The target is F0F1 ATP synthase subunit epsilon, from bacteria.

Target sequence: MTLLLSVPTGVVLDVPVTKVSGESDRGSFTLLPRHADGAMLLRPGLLSYVGEDGAEVFVAVDEGVLVKAGEQVRVACMRAVVAGDLEGARSALARHLRERSEHERKARSVLMALEADVLRRLGELR

Starting minibinder sequence: MTDEEYKKIRKFLRKVVKYLQEHKDKYKSKEEFYKEMEKLAKKMKVSPEVRKTMELYLEALAVLFD

Modelled complex:
Amino acid sequence: MTLLLSVPTGVVLDVPVTKVSGESDRGSFTLLPRHADGAMLLRPGLLSYVGEDGAEVFVAVDEGVLVKAGEQVRVACMRAVVAGDLEGARSALARHLRERSEHERKARSVLMALEADVLRRLGELR
Amino acid sequence: MTDEEYKKIRKFLRKVVKYLQEHKDKYKSKEEFYKEMEKLAKKMKVSPEVRKTMELYLEALAVLFD
Repeated sequence: MTLLLSVPTGVVLDVPVTKVSGESDRGSFTLLPRHADGAMLLRPGLLSYVGEDGAEVFVAVDEGVLVKAGEQVRVACMRAVVAGDLEGARSALARHLRERSEHERKARSVLMALEADVLRRLGELR
Repeated sequence: MTDEEYKKIRKFLRKVVKYLQEHKDKYKSKEEFYKEMEKLAKKMKVSPEVRKTMELYLEALAVLFD
């Protein structure tokens, strides 16, 4: 079984694997070579694979898609960071989530500044 | 990438995956799949950056038809 993981900037992983595990919108999953073909939506989370040498590798992924087609597993997502261990993968995931929350916070901040300006103007009309 | 563009990408991906799960036997070829997905993508009126990301997802999904 092979794992090809791509992001918009290019291919991140192209390796032989015996197992792929992760989190989909429908829950945790484990893919073995005989798993049925199909597609699933990945949540921001940890993906892992086991290489042919038995080593487990962790990948922090953003939202994306996983496709199983025969002996191929393809993953496409916005961002991915391959980590040397579980803690490194957790740190990369936390960074992904912080960056998304920062975008939402910045937008909310602009709205709050506009509201404050309106209230200040009303106070001046006294 | 803007927060609004990010939301459009997530919405597109969810629609495509849901459609494939509900109509598993509908598409007979990769070409038919791409034609239908191009119609969906055009309705969303997205930037070149967002379109590139959508194409990445479609390329991955298209292997189901090999």

All structures and outcomes described here are computed predictions, and none is an experimental measurement.

The first variant is L13Y+Q21D, both in the binder's first helix. L13 rests against target L41 and G64, and Q21 hydrogen-bonds to the backbone of target A39. The pair is predicted to be damaging, so the starting sequence remains the working design. Y13 only grazes target L41 and V65, and D21 makes no lasting contact, although binder E59 gains a salt bridge to target R74. Either mutation could be responsible.

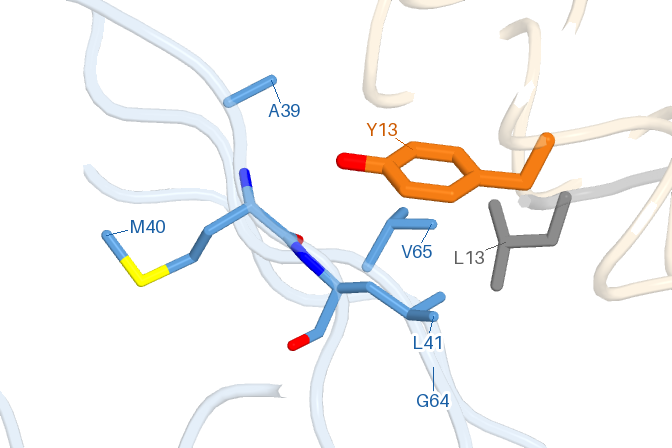
L13Y near target A39, M40, L41, G64 and V65, with the old side chain in gray, the new one in orange and target residues in blue. Here and below, any dashes link polar atoms that lie close in one sampled model; the text counts only contacts that most of the models share.

Q21N alone shortens the side chain that reaches the backbone of target A39. It is predicted to be tolerated, with no gain, and is not kept. N21 makes the same hydrogen bond, presumably because it retains the amide group.

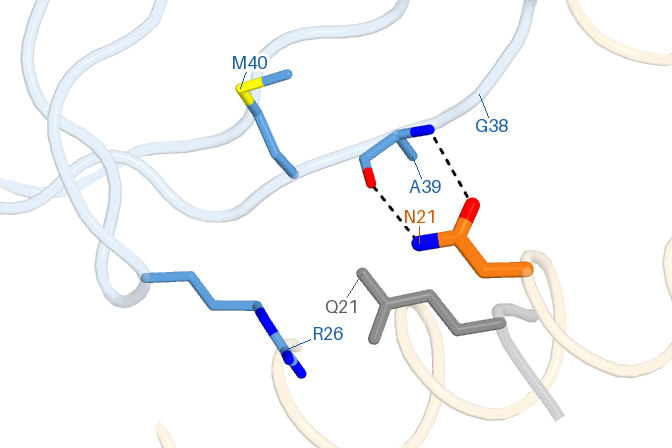
Q21N with target R26, G38, A39 and M40.

In the third helix, L61W enlarges a leucine that sits against target V65 and V67. The prediction is that this is damaging, and leucine stays. The variant cannot be placed on the target with confidence, so its contacts are unknown. Tryptophan may be too bulky to fit against these valines.

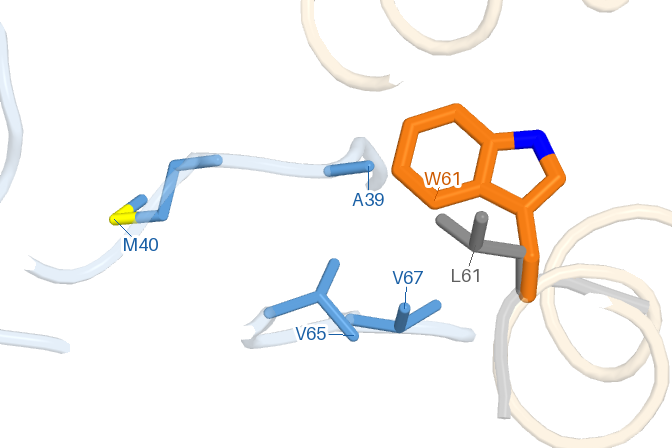
L61W near target A39, M40, V65 and V67, with the variant overlaid on the earlier design's pose.

Q21S replaces the amide that bonds to target A39 with a small hydroxyl side chain. It is predicted to be tolerated, leaving the working design as it is. S21 has no consistent target contact, which suggests that the hydrogen bond is dispensable.

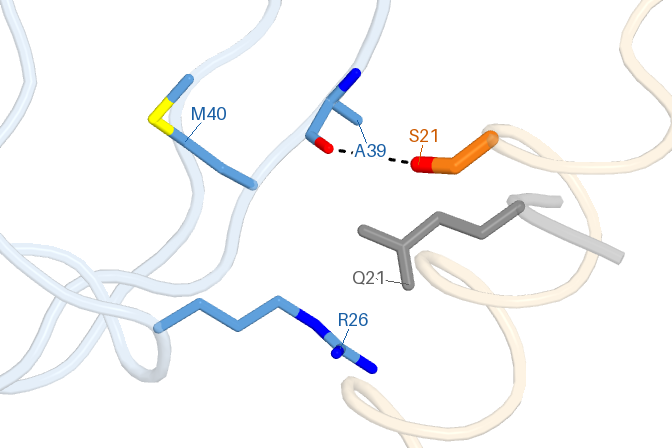
Q21S with target R26, A39 and M40.

V17A trims a first-helix valine that touches target M40. This mutation is predicted to be damaging and is dropped. A17 no longer keeps hold of the target, probably because a lone methyl group is too short to reach the nonpolar surface.

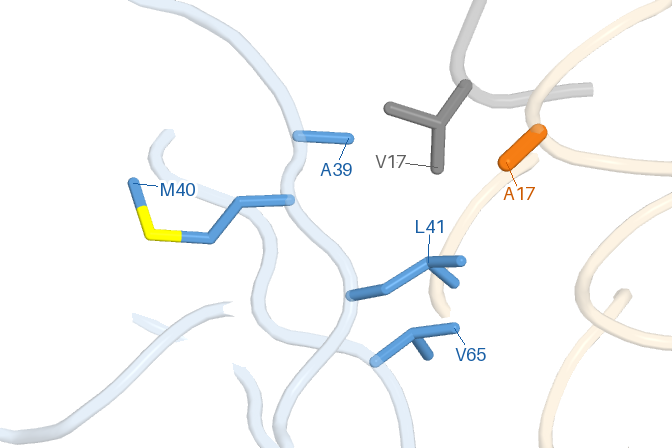
V17A with target A39, M40, L41 and V65.

Y6H changes the ring near the start of the first helix, where tyrosine lies against target M78 and R100. Histidine is predicted to be tolerated but is not adopted. H6 keeps the M78 contact and loses R100, so that part of the tyrosine's packing seems to contribute little.

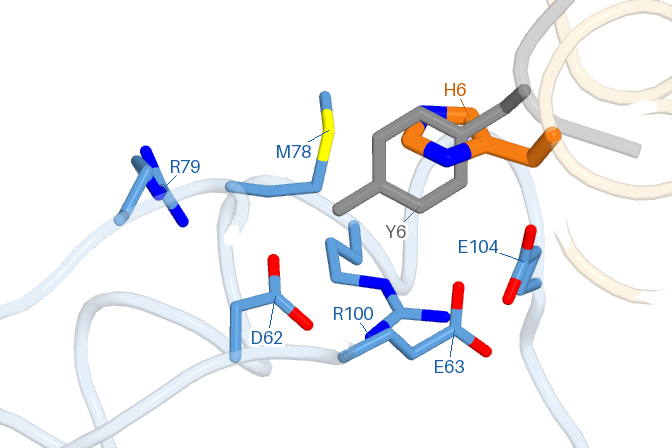
Y6H among target D62, E63, M78, R79, R100 and E104.

K26Y alters a binder loop residue with no stable target contact. The predicted effect is neutral, and K26 stays. Y26 also stays clear of the target, the likely reason it is tolerated. Elsewhere, binder V17 gains contact with target A39 and L41, while binder Y6 and V63 lose target R100 and V67, respectively.

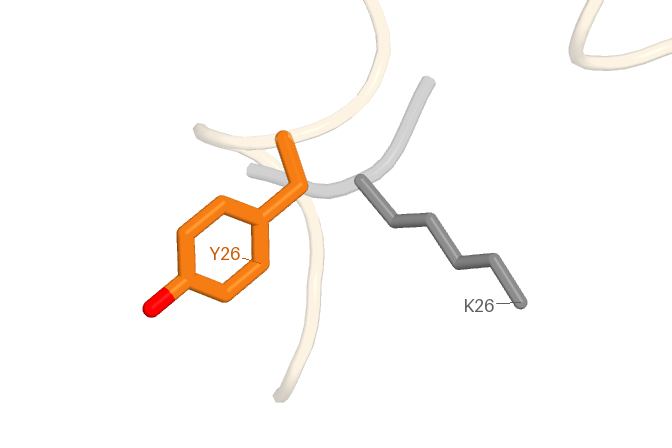
K26Y, with no target residue near enough to be drawn.

Q21V puts a branched, nonpolar residue in place of the glutamine bonded to target A39. It is predicted to be damaging and is discarded. V21 makes no steady contact, but neither does the tolerated serine, so the lost bond alone cannot explain the result. Position 21 may prefer a polar side chain, or valine's branching may suit the helix poorly.

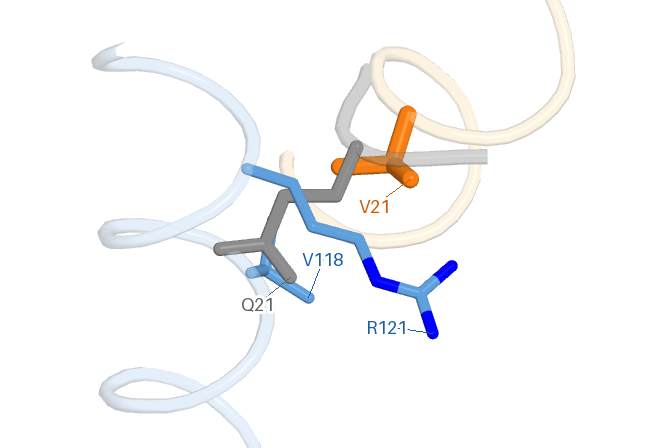
Q21V with target V118 and R121, the old binder overlaid on the new pose.

Near the end of the third helix, L64T replaces a leucine nestled against target G38 and V67. Threonine is predicted to be damaging here and is not carried forward. T64 merely brushes V67, and neighboring binder V63 loses its own contact with that residue. A shorter, more polar side chain probably covers this patch less well.

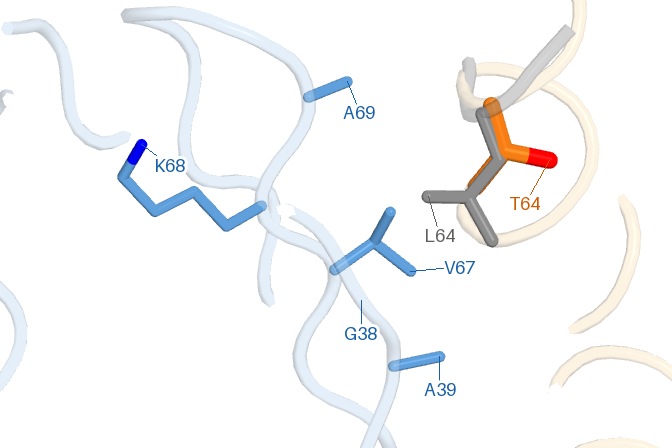
L64T with target G38, A39, V67, K68 and A69.

L13M+L64F changes a leucine in each contacting helix: L13 meets target L41 and G64, and L64 meets target G38 and V67. Together the mutations are predicted to be damaging, and both leucines stay. M13 now touches target V65 instead, while F64 retains only V67. Both replacements are hydrophobic, so shape probably matters too, though their effects cannot be separated.

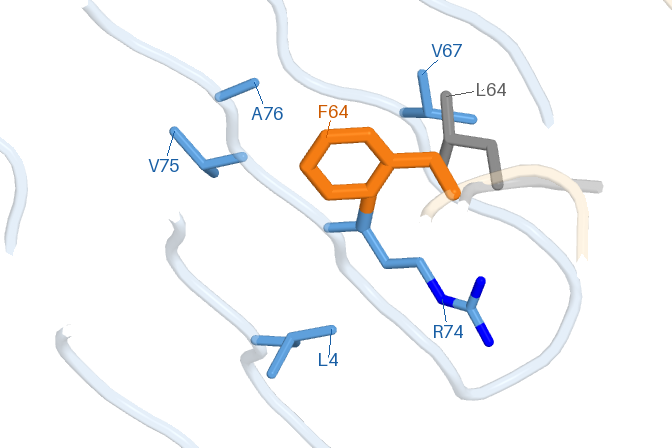
L64F with target L4, V67, R74, V75 and A76, the old binder overlaid on the new pose.

R14L+L64A replaces a first-helix arginine that skims target L41 and shrinks the leucine lying on target G38 and V67. This variant is predicted to be damaging and is set aside. No reliable binding arrangement emerges. Losing nonpolar bulk at position 64 would agree with the L64T result, but R14L may contribute too.

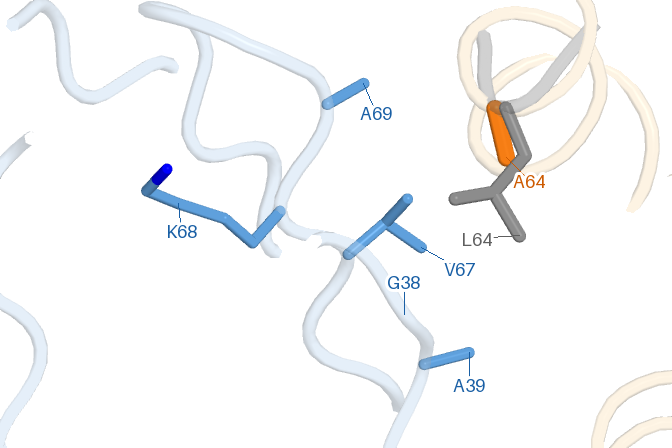
L64A near target G38, A39, V67, K68 and A69, with the variant overlaid on the earlier design's pose.

T53A shortens a third-helix threonine in light contact with target P8 and M78. Predicted to be tolerated, it leaves the working design unchanged. A53 settles against M78, while binder V63 loses target V67. The threonine hydroxyl appears to be unnecessary.

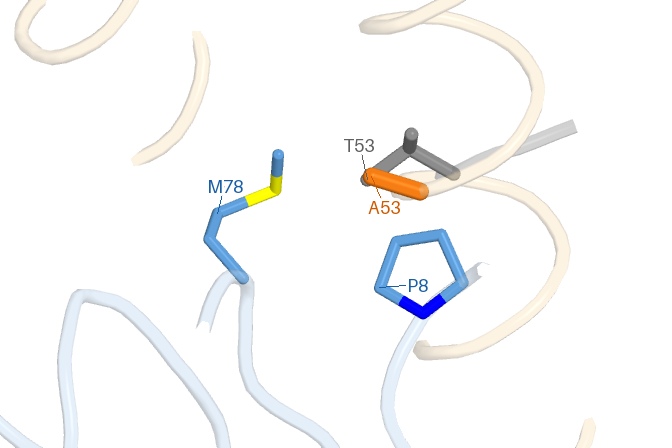
T53A with target P8 and M78.

D3E lengthens an acidic side chain at the start of the first helix, close to the like charge of target E104. The mutation is predicted to be advantageous and becomes part of the working design. E3 is still near E104. Binder V17 gains target L41, while binder Y6 and V63 lose target R100 and V67. Similar shifts accompany the neutral K26Y, so the contacts do not explain the gain.

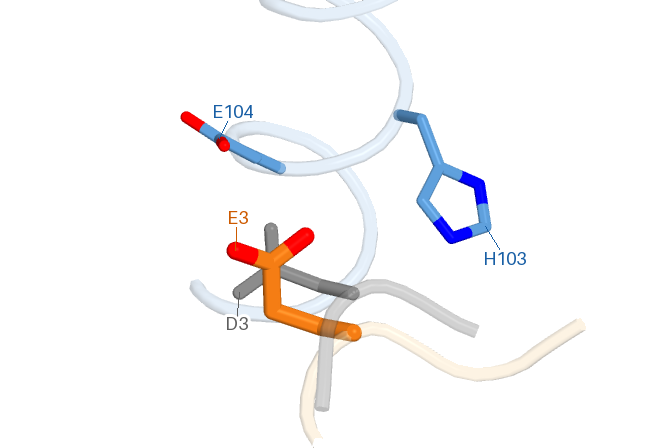
D3E with target H103 and E104.

E55M+Y57H changes two third-helix residues. E55 has no regular target contact, whereas Y57 hydrogen-bonds to the backbone of target E63 and lies across target G64, V65 and A76. The combination is predicted to be tolerated and is not kept. M55 stays off the target. H57 loses the hydrogen bond but keeps the packing and adds target C77, while binder L13 loses target L41 and G64. A flat ring may matter more here than the hydroxyl, though histidine is not tested alone.

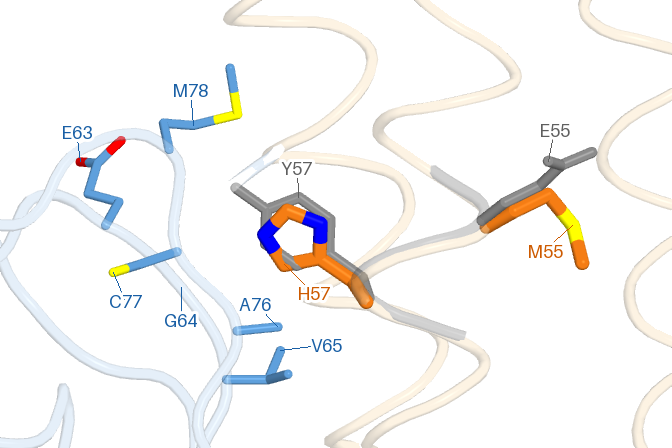
E55M+Y57H with target E63, G64, V65, A76, C77 and M78.

L56F places an aromatic ring in the third helix, where leucine contacts target S6, V7, P8 and A76. This is predicted to be advantageous, and F56 joins E3 in the working design. F56 keeps those contacts and extends to target C77. Binder Y57 also gains target M78, though binder L13 loses target G64. The broader ring probably covers this largely nonpolar surface more fully.

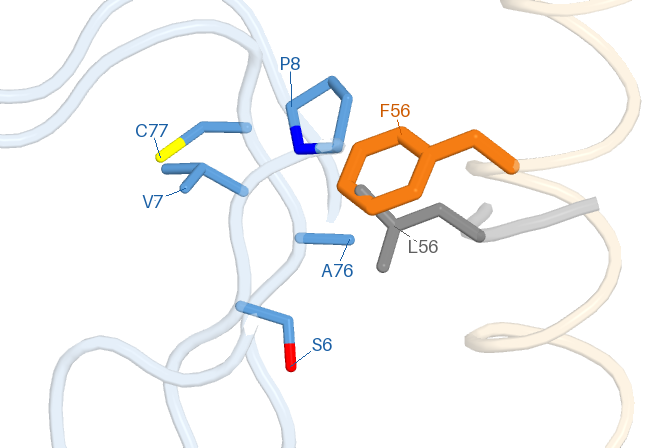
L56F with target S6, V7, P8, A76 and C77.

E3R+Y6R puts positive charges at the start of the first helix. In the current working design, E3 forms a salt bridge with target R100 and makes packing contact and a backbone hydrogen bond with target E104, despite their like charges. Y6 again leans on R100. The pair is predicted to be advantageous and is adopted. R3 only grazes E104, while R6 forms a salt bridge with it and rests against the positively charged R100. Binder R10 is no longer close to R100. Replacing repulsion at E104 with attraction plausibly helps, but neither mutation can be credited separately.

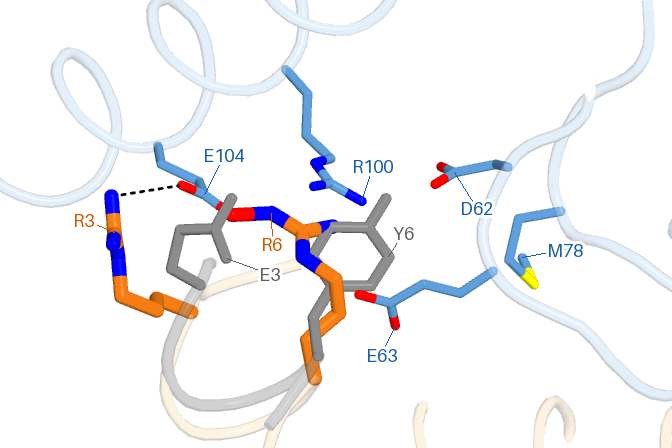
E3R+Y6R with target D62, E63, M78, R100 and E104.

The best design overall carries D3R+Y6R+L56F relative to the start. It is predicted to be far better than the starting design, and its interface is modelled with confidence.

Final sequence: MTREERKKIRKFLRKVVKYLQEHKDKYKSKEEFYKEMEKLAKKMKVSPEVRKTMEFYLEALAVLFD

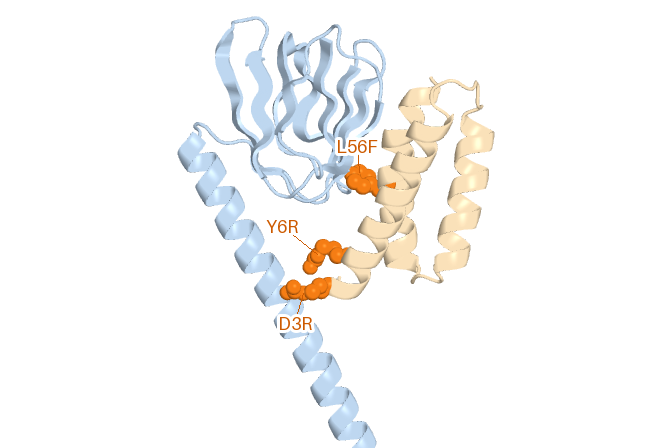
The final complex, with the target in pale blue, the binder in pale orange and side chains that differ from the start as orange spheres.

For this target, the predictions favor well-fitted hydrophobic side chains against the strands. Binder position 56 prefers phenylalanine to leucine over target S6, V7, P8, A76 and C77. Position 57 carries a ring across target G64, V65 and A76. Leucine suits position 61, against target V65 and V67, and position 64, against target G38 and V67. In the first helix, L13 and V17 cover target L41 and nearby residues, although position 13 is only tested in paired mutations.

Beside this core, the predictions favor arginines at binder positions 3 and 6 together, with R6 pairing with target E104, while the untested R10 pairs with target E63. Position 21 accepts neutral polar residues, and positions 26 and 53 tolerate the substitutions tried. The single changes to avoid are alanine at 17, valine at 21, tryptophan at 61 and threonine at 64.